# Editing a minibinder against a glycerol dehydratase reactivase subunit

The target is a Fusobacterium protein from the glycerol dehydratase reactivase beta/small subunit family.

Target sequence: MDEFIGIHIHINKKIASNSVIKSIFWGIEEEGIPYKTYEIEEGNSDSLGYEASKISRLGVGIGVDDNYITLYYEKLNLGEALFKYKTLSKENILRSLGKNAARLIKGEPFTIPKD

The starting design is a helical minibinder of 94 residues.

Starting sequence: NIKEVKRRLWRRLLDVLLPVRPIVKESSLSIEELEKLLRKKGKEATEEFKKEYKEEEGEEGEVSDEEIDEIAEKIIDNLIEVLKQYYEQNKENQ

Predicted complex (target, then binder):
Amino acid sequence: MDEFIGIHIHINKKIASNSVIKSIFWGIEEEGIPYKTYEIEEGNSDSLGYEASKISRLGVGIGVDDNYITLYYEKLNLGEALFKYKTLSKENILRSLGKNAARLIKGEPFTIPKD
Amino acid sequence: NIKEVKRRLWRRLLDVLLPVRPIVKESSLSIEELEKLLRKKGKEATEEFKKEYKEEEGEEGEVSDEEIDEIAEKIIDNLIEVLKQYYEQNKENQ
Repeated sequence: MDEFIGIHIHINKKIASNSVIKSIFWGIEEEGIPYKTYEIEEGNSDSLGYEASKISRLGVGIGVDDNYITLYYEKLNLGEALFKYKTLSKENILRSLGKNAARLIKGEPFTIPKD
Repeated sequence: NIKEVKRRLWRRLLDVLLPVRPIVKESSLSIEELEKLLRKKGKEATEEFKKEYKEEEGEEGEVSDEEIDEIAEKIIDNLIEVLKQYYEQNKENQ
């Protein structure tokens, strides 16, 4: 049983690049909330983010594949990601997803990226 | 305390307003009509929250109705802006 308390980030094991996820980390770190990454054998961003939100004790999960990054809250159904962005989006967009994962936990208004 | 009130109210409003997203995707309503619906739902949830808070804390609760209304209005504005972006994104995909 996973004893970690924080944001779960489920990353498809086959993802080609680490640079994508650094912007997410920076967003979370700016808000001061712990996160942990898990490499998963199979799944798209939606299934990964959905499952991460169900396993997380704080109910917040992020799913990453080569195409999309999703943010899920535990009460959302599969396919109803709170935010979903292309993996190759601008840094500020990916950073905002990380910030908002933390803000879900903190109970604070979301940052809304412009572009 | 006010920090806990903010957290509880934010969660309440999030849970009330997010389920409207599927309706937005399927609806023929204008963005202005959707905003009115969301504000109505948010206001109703806020009034229920104030009633519950008063029952828990009595009339000498640390946070006033006016403070709760101010907090709620900011939260509702934020969530409506998020839902407007969702609406625009789904309009392009339909």

The site on the target spans strand residues Tyr73 and Leu82 to Tyr85, the loop from Lys75 to Ala81, a helix end at Leu104 to Lys106, and the loop that follows, carrying Phe110 and Ile112. The binder meets it with its first and third helices.

Nothing here has been made or tested in a lab: all structures and binding effects are predicted. Each round edits the baseline, meaning the best design so far, and is compared with it.

## Round 1: N78H

Does N78H cost us anything in binding?

Prediction: Yes, binding falls.

The binder's Asn78, on helix 3, rests against the target's Pro109 and Phe110 and hydrogen-bonds to the Phe110 backbone. With histidine, the complex cannot be modelled with confidence. The ring may be a poor substitute for a compact amide so close to the backbone. Asn78 stays.

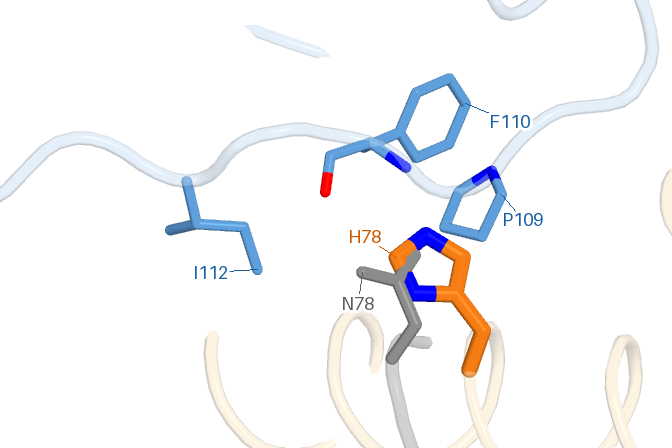
N78H beside target Pro109, Phe110 and Ile112, with the old side chain gray, the new one orange and target residues blue. These views use one predicted model apiece and draw its polar contacts as dashes; a bond that most other predictions lack is treated as absent in the text.

## Round 2: R7Q

Does binding rise after R7Q?

Prediction: No, it stays about flat.

On binder helix 1, Arg7 only grazes the target's Lys106 and Gly107, whereas glutamine hydrogen-bonds to the Lys106 backbone. Elsewhere, binder Leu18 gains target Leu76, while binder Gln85 loses target Ile112. These shifts may cancel out, and the baseline keeps arginine.

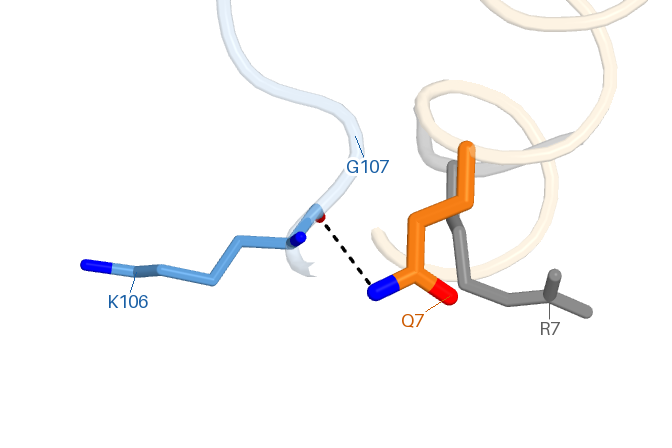
R7Q near target Lys106 and Gly107.

## Round 3: W10F

Is the W10F variant better, worse or the same as the baseline?

Prediction: Far better.

The binder's Trp10, on helix 1, lies against target Leu104, Gly107, Glu108 and Phe110 and hydrogen-bonds to the Glu108 backbone. Phenylalanine keeps those neighbors without the bond. Binder Arg11 also stops packing against target Tyr73, and binder Gln85 against target Ile112.

These losses do not explain the gain, though the smaller ring may sit more comfortably against the loop. W10F joins the baseline.

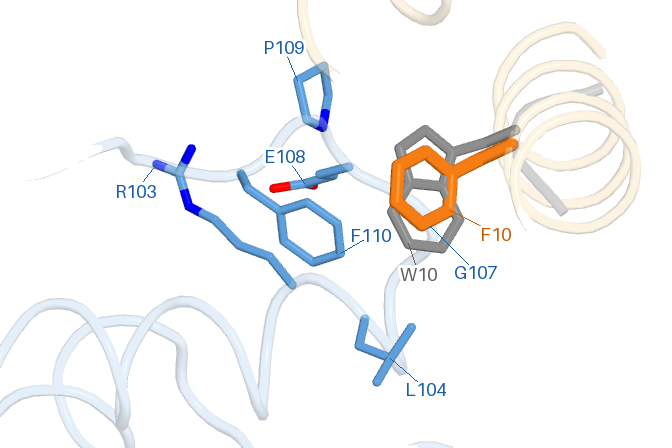
W10F among target Leu104, Gly107, Glu108 and Phe110.

## Round 4: N78D

Is the effect of N78D on affinity enhancing, neutral or detrimental?

Prediction: Strongly detrimental.

The binder's Asn78 contacts target Pro109 and Phe110, and replacing it again leaves no reliable model. Aspartate has nearly the same shape but is charged and cannot donate a hydrogen bond. Taken with the histidine result, this suggests that the Phe110 backbone suits a small, neutral amide. Asn78 remains.

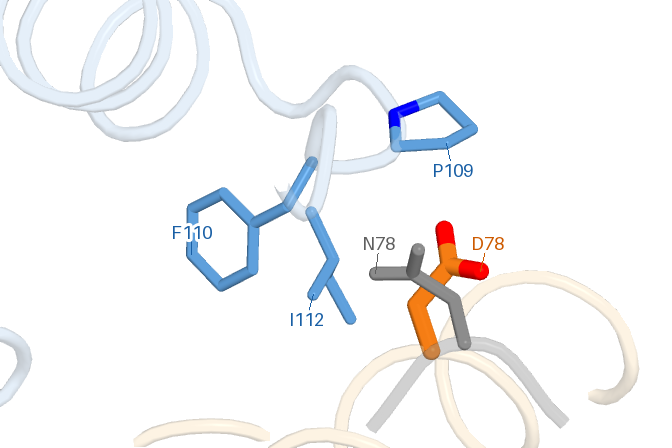
N78D next to target Pro109, Phe110 and Ile112.

## Round 5: F10W+D15E

Gain, loss or no change from F10W+D15E?

Prediction: A large loss.

Tryptophan at binder position 10 touches the same target residues as phenylalanine. Further along helix 1, Glu15 preserves Asp15's hydrogen bond to target Tyr73 and salt bridge with target Lys75. Binder Leu14 slips off Tyr73, but the contacts otherwise reveal little.

Round 3 makes tryptophan a likely contributor, while glutamate's share is unknown. Neither edit is kept.

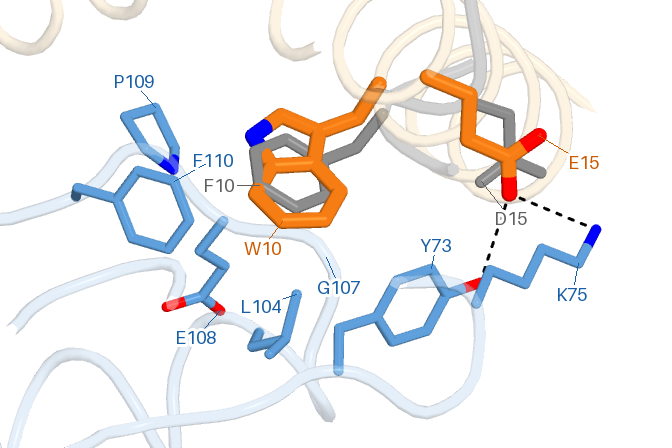
F10W+D15E with target Tyr73, Lys75, Leu104 and Phe110.

## Round 6: P22K

True or false: P22K weakens binding.

Prediction: False, it strengthens binding.

The binder's Pro22 brushes target Glu80, and lysine makes no lasting contact, so direct interactions cannot account for the result. Proline disrupts helical hydrogen bonding, and removing it may steady helix 1. A positive charge near Glu80 could also help. P22K is carried forward.

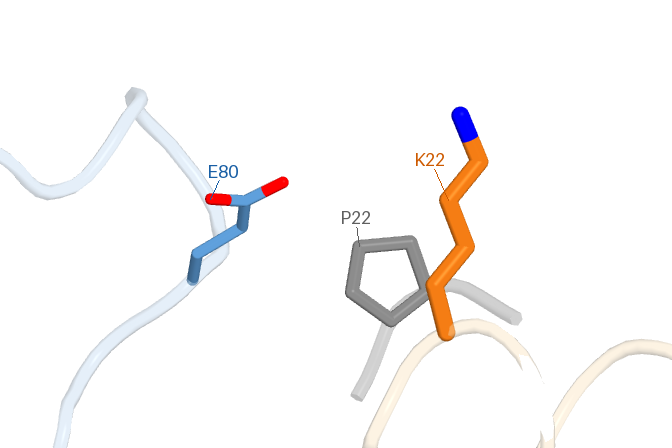
P22K near target Glu80.

## Round 7: R21N

Is there a binding cost to R21N?

Prediction: Yes, a large one.

From helix 1, the binder's Arg21 hydrogen-bonds to the backbone of target Glu80 and Ala81. Asparagine loses those bonds and only skims Glu80. It can form hydrogen bonds too, but is probably too short to bridge this gap. Arg21 stays.

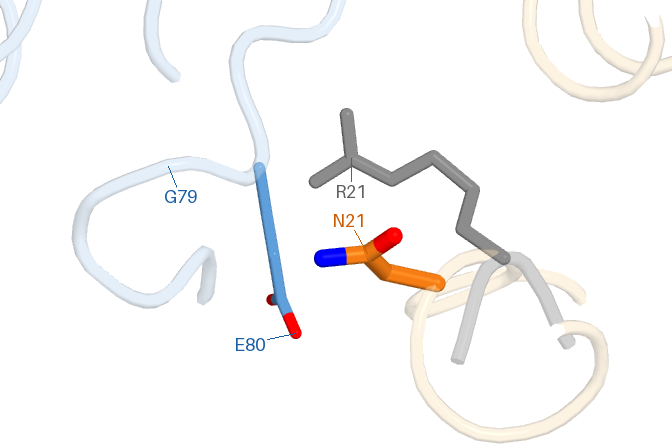
R21N near target Gly79 and Glu80, with the old binder superimposed on the new pose.

## Round 8: R11F+L18I

Does binding go up with R11F+L18I?

Prediction: Yes, it rises.

In the baseline, binder Arg11 hardly meets target Tyr73 and Leu104. Phenylalanine settles against both, plus Gly107, and its ring plausibly suits that largely nonpolar patch. Also on helix 1, Ile18 keeps leucine's contacts with target Tyr73 and Leu76 but trades Leu82 for Lys75.

Binder Arg21 gains packing and a backbone hydrogen bond with target Leu82, and binder Lys25 bonds to the target's Gly79 backbone. Meanwhile, binder Asp15 loses its bond to Tyr73, and binder Glu81 leaves target Ile112. Both edits enter the baseline, and the credit cannot be divided between them.

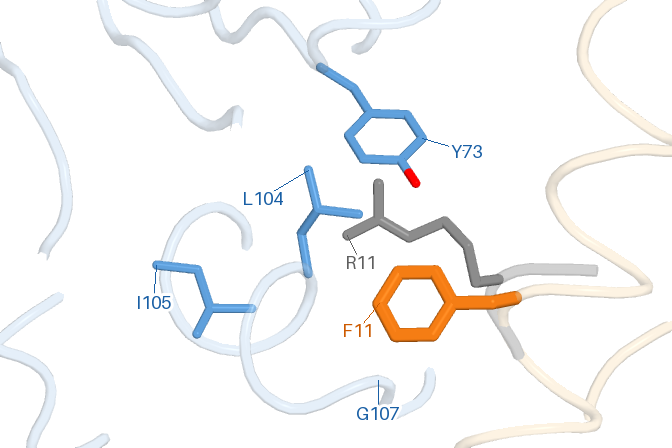
R11F beside target Tyr73, Leu104, Ile105 and Gly107.

## Round 9: I75L

Compared with the baseline, is I75L better, worse or the same?

Prediction: About the same.

The binder's Ile75, on helix 3, has no steady partner, while leucine reaches target Pro109. However, binder Phe10 swaps Pro109 for target Leu104, and binder Arg7 leaves target Lys106. Packing seems to be redistributed more than improved, and Ile75 is retained.

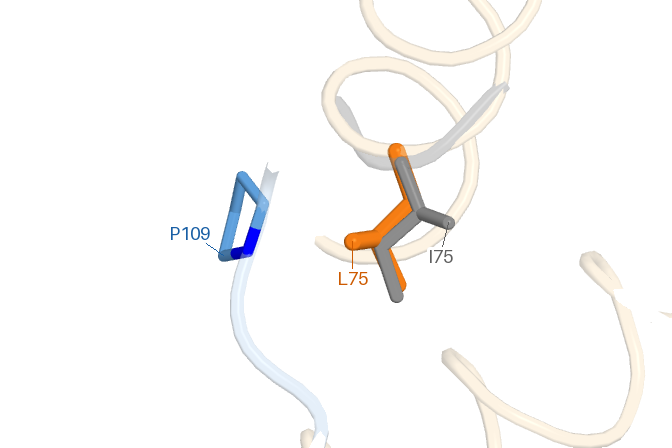
I75L near target Pro109.

## Round 10: F11A

How would you classify F11A: enhancing, neutral or detrimental?

Prediction: Detrimental.

Alanine gives up binder Phe11's contacts with target Tyr73, Leu104 and Gly107. Binder Ile18 also shifts from target Tyr73 and Leu76 to Leu82, and new packing by binder Leu14 and Asp15 does not appear to compensate. This single edit supports a role for the ring in covering the patch. Phe11 stays.

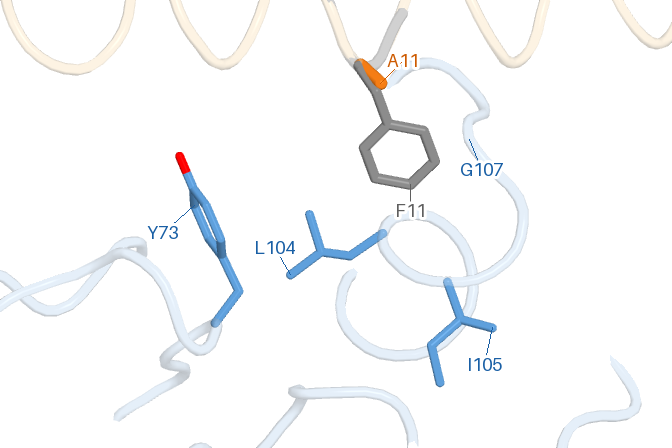
F11A facing target Tyr73, Leu104, Ile105 and Gly107.

## Round 11: G61A

Does G61A bring a gain, a loss or no change?

Prediction: Essentially no change.

Position 61 lies in a binder loop, where neither glycine nor alanine holds a contact with the target. The loop apparently tolerates an extra methyl group, and the baseline keeps glycine.

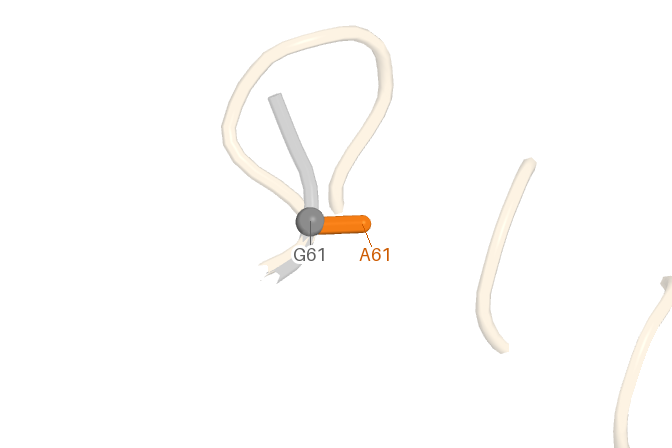
G61A, with no target residue close enough to draw.

## Round 12: F10H+F11T

True or false: F10H+F11T makes a weaker binder.

Prediction: True, it is weaker.

The binder's Phe10 lies along the target loop from Gly107 to Phe110. Histidine keeps Gly107 and Phe110 and hydrogen-bonds to the Glu108 backbone, but loses Pro109. Thr11 holds none of binder Phe11's contacts.

Smaller, more polar side chains probably cover this surface less well, though their separate effects are unknown. Both phenylalanines remain.

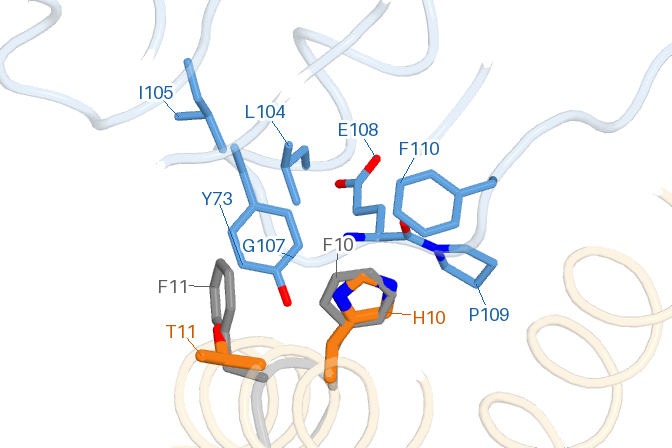
F10H+F11T with target Tyr73, Leu104 and the Gly107 to Phe110 loop.

## Round 13: R7D

Do we give up any binding with R7D?

Prediction: Yes, binding drops.

Binder Arg7 now leans on target Lys106, whereas aspartate only brushes Lys106 and Gly107. Binder Lys3 picks up a bond to the Lys106 backbone, but binder Lys25 loses its bond to target Gly79.

Since neutral glutamine is tolerated in round 2, the trouble may be aspartate's short reach or its negative charge near backbone carbonyls. Arg7 stays.

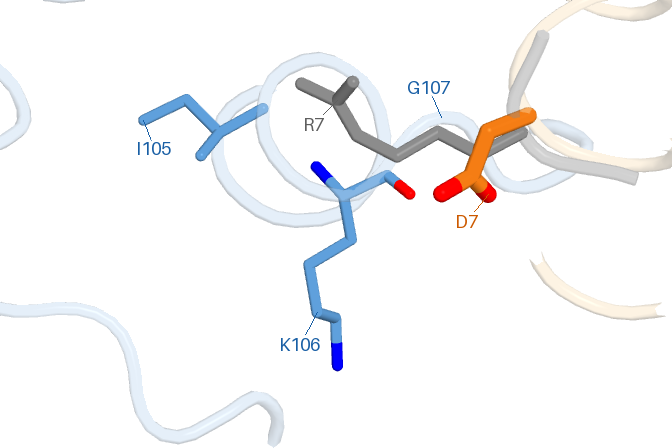
R7D beside target Ile105, Lys106 and Gly107.

## Round 14: F10T+R21F

Does binding increase after F10T+R21F?

Prediction: No, it falls sharply.

Binder Thr10 hydrogen-bonds to the target's Gly107 backbone but abandons the rest of the loop that phenylalanine covers. Binder Phe21 still touches target Leu82, yet cannot make arginine's bonds to the backbone from Glu80 to Leu82. With contacts thinned at both positions, either edit could be responsible. Neither is kept.

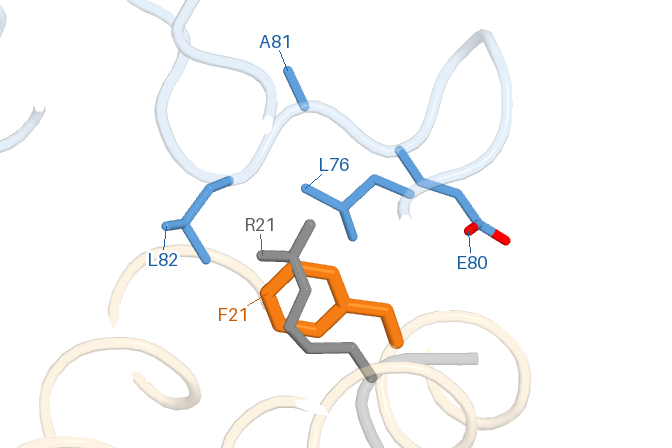
R21F among target Leu76, Glu80, Ala81 and Leu82.

## Round 15: R21M

Is R21M better than the baseline, worse or the same?

Prediction: About the same.

Methionine forfeits binder Arg21's backbone hydrogen bonds, but keeps target Leu82 and adds target Leu76. Nonpolar packing seems able to replace the polar contacts. Set beside the asparagine result, this suggests that a long, flexible side chain matters more here than charge. The baseline retains Arg21.

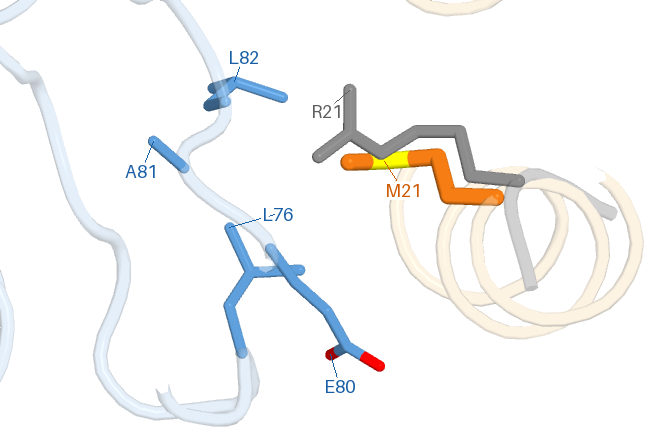
R21M with target Leu76, Glu80, Ala81 and Leu82.

## Round 16: R7L+V82E

Is R7L+V82E enhancing, neutral or detrimental for affinity?

Prediction: Strongly detrimental.

In the baseline, binder Arg7 touches target Lys106, and binder Val82, on helix 3, nestles against target Phe83 and Ile112. The variant's placement is too uncertain to read new contacts. Burying glutamate against those hydrophobic residues would be costly, but Leu7 may contribute too. Both edits are dropped.

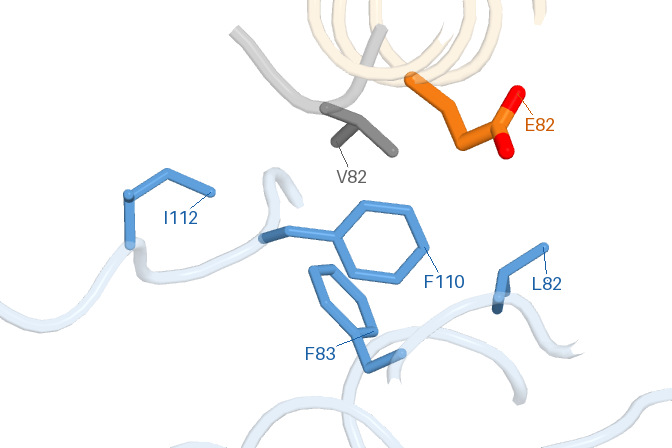
V82E near target Leu82, Phe83, Phe110 and Ile112.

## Round 17: D15G+R21K

Gain, loss or no change with D15G+R21K?

Prediction: A loss.

Glycine removes binder Asp15's salt bridge with target Lys75 and may loosen helix 1. Binder Lys21 still bonds to the backbone of target Ala81 and Leu82, but lacks arginine's Glu80 bond and Leu82 packing. Methionine's result shows that the arginine bonds can be replaced, which casts some suspicion on glycine without isolating it. The baseline is unchanged.

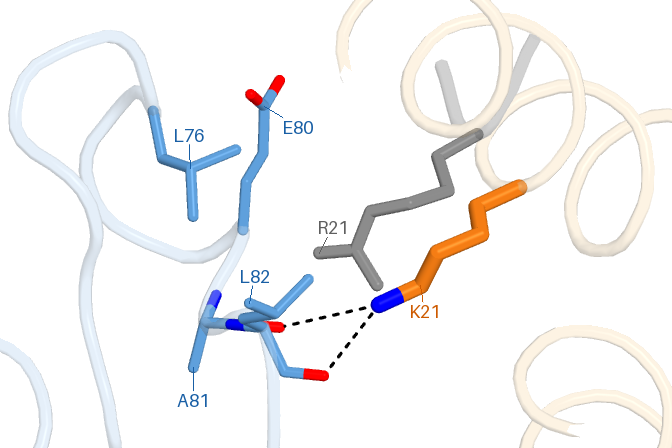
R21K beside target Leu76, Glu80, Ala81 and Leu82.

## Round 18: K22L+Q89N

True or false: K22L+Q89N weakens the interface.

Prediction: True, and by a lot.

In the current baseline, binder Lys22 forms a salt bridge with target Glu80, while leucine merely touches that residue. On helix 3, binder Gln89 hydrogen-bonds to the target's Lys84 backbone, and the shorter asparagine loses contact.

Binder Phe11 and Ile18 also come off target Tyr73, although binder Asp15 gains a bond to it. Either lost polar link could matter, and neither edit is adopted.

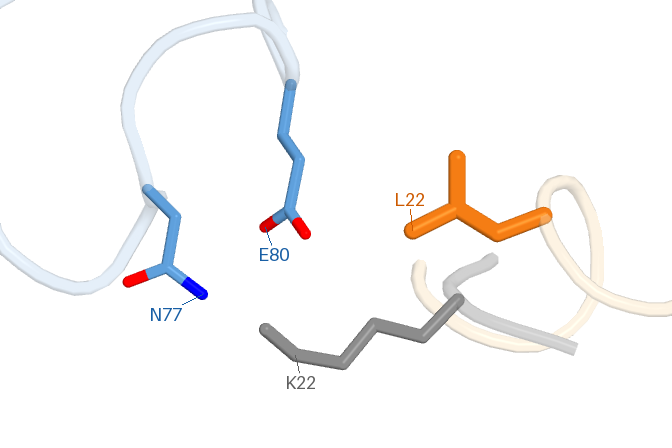
K22L near target Asn77 and Glu80.

## Round 19: V82W+Y86V

Does V82W+Y86V cost any binding?

Prediction: Yes, a great deal.

Binder Trp82 keeps valine's contacts with target Phe83 and Ile112, and adds packing and a backbone hydrogen bond with target Leu82. Also on helix 3, binder Val86 loses tyrosine's light touch on target Gly79 to Ala81.

The contacts do not explain so large a drop. Tryptophan might crowd the interface, or Tyr86 might support the binder's own fold. Both edits are set aside.

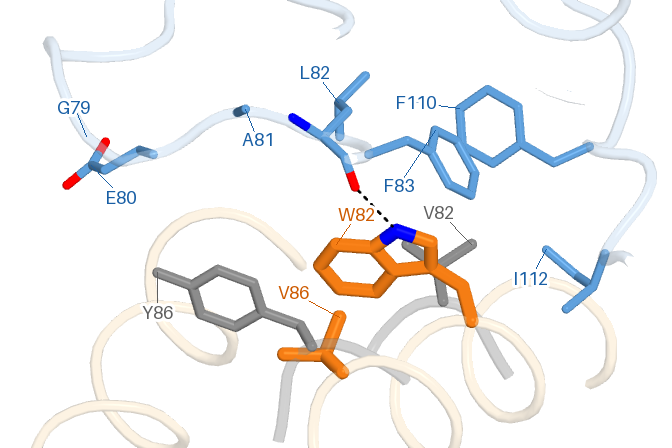
V82W+Y86V with target Gly79 to Phe83, Phe110 and Ile112.

## The final design: W10F+R11F+L18I+P22K

The best design is the baseline reached in round 8. It has a confidently modelled interface and is predicted to bind far better than the starting design.

Final sequence: NIKEVKRRLFFRLLDVLIPVRKIVKESSLSIEELEKLLRKKGKEATEEFKKEYKEEEGEEGEVSDEEIDEIAEKIIDNLIEVLKQYYEQNKENQ

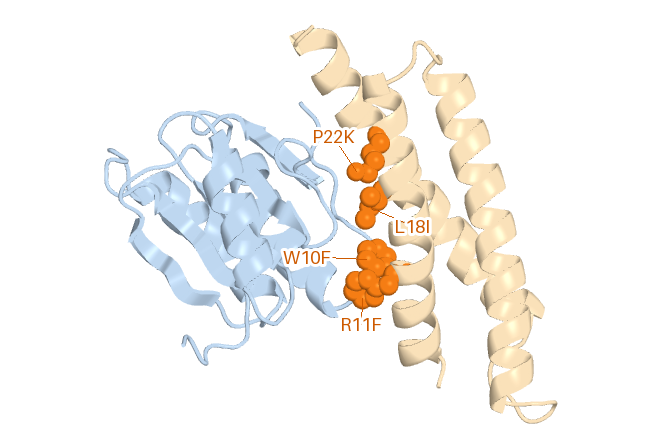
The final complex, with the target pale blue, the binder pale orange and side chains that differ from the start as orange spheres.

## What this target wants from a binder

On binder helix 1, the predictions favor phenylalanine at position 10, against the target's Gly107 to Phe110 loop, and at position 11, over target Tyr73 and Leu104. Binder Leu14 and Ile18 extend that hydrophobic face. Binder position 21 appears to need reach, supplied by arginine or methionine. The favored design also pairs binder Asp15 with target Lys75 and binder Lys22 with target Glu80, though neither salt bridge is tested alone.

On helix 3, the predictions favor Asn78 against the target's Phe110 backbone. Binder Leu79 and the compact Val82 cover target Phe110, Phe83 and Ile112, while binder Gln85 and Gln89 hydrogen-bond to target Tyr85 and the Lys84 backbone. The evidence for Val82 and Gln89 comes only from paired edits, and Leu79 and Gln85 are never varied.

The predictions argue against binder aspartate at 7, tryptophan at 10, alanine at 11, asparagine at 21, proline at 22, and histidine or aspartate at 78. Less certainly, they discourage small polar residues at 10 and 11, glycine at 15, and charge or bulk at 82. A new hydrogen bond alone is a poor guide here, since several variants gain one with no rise in predicted binding.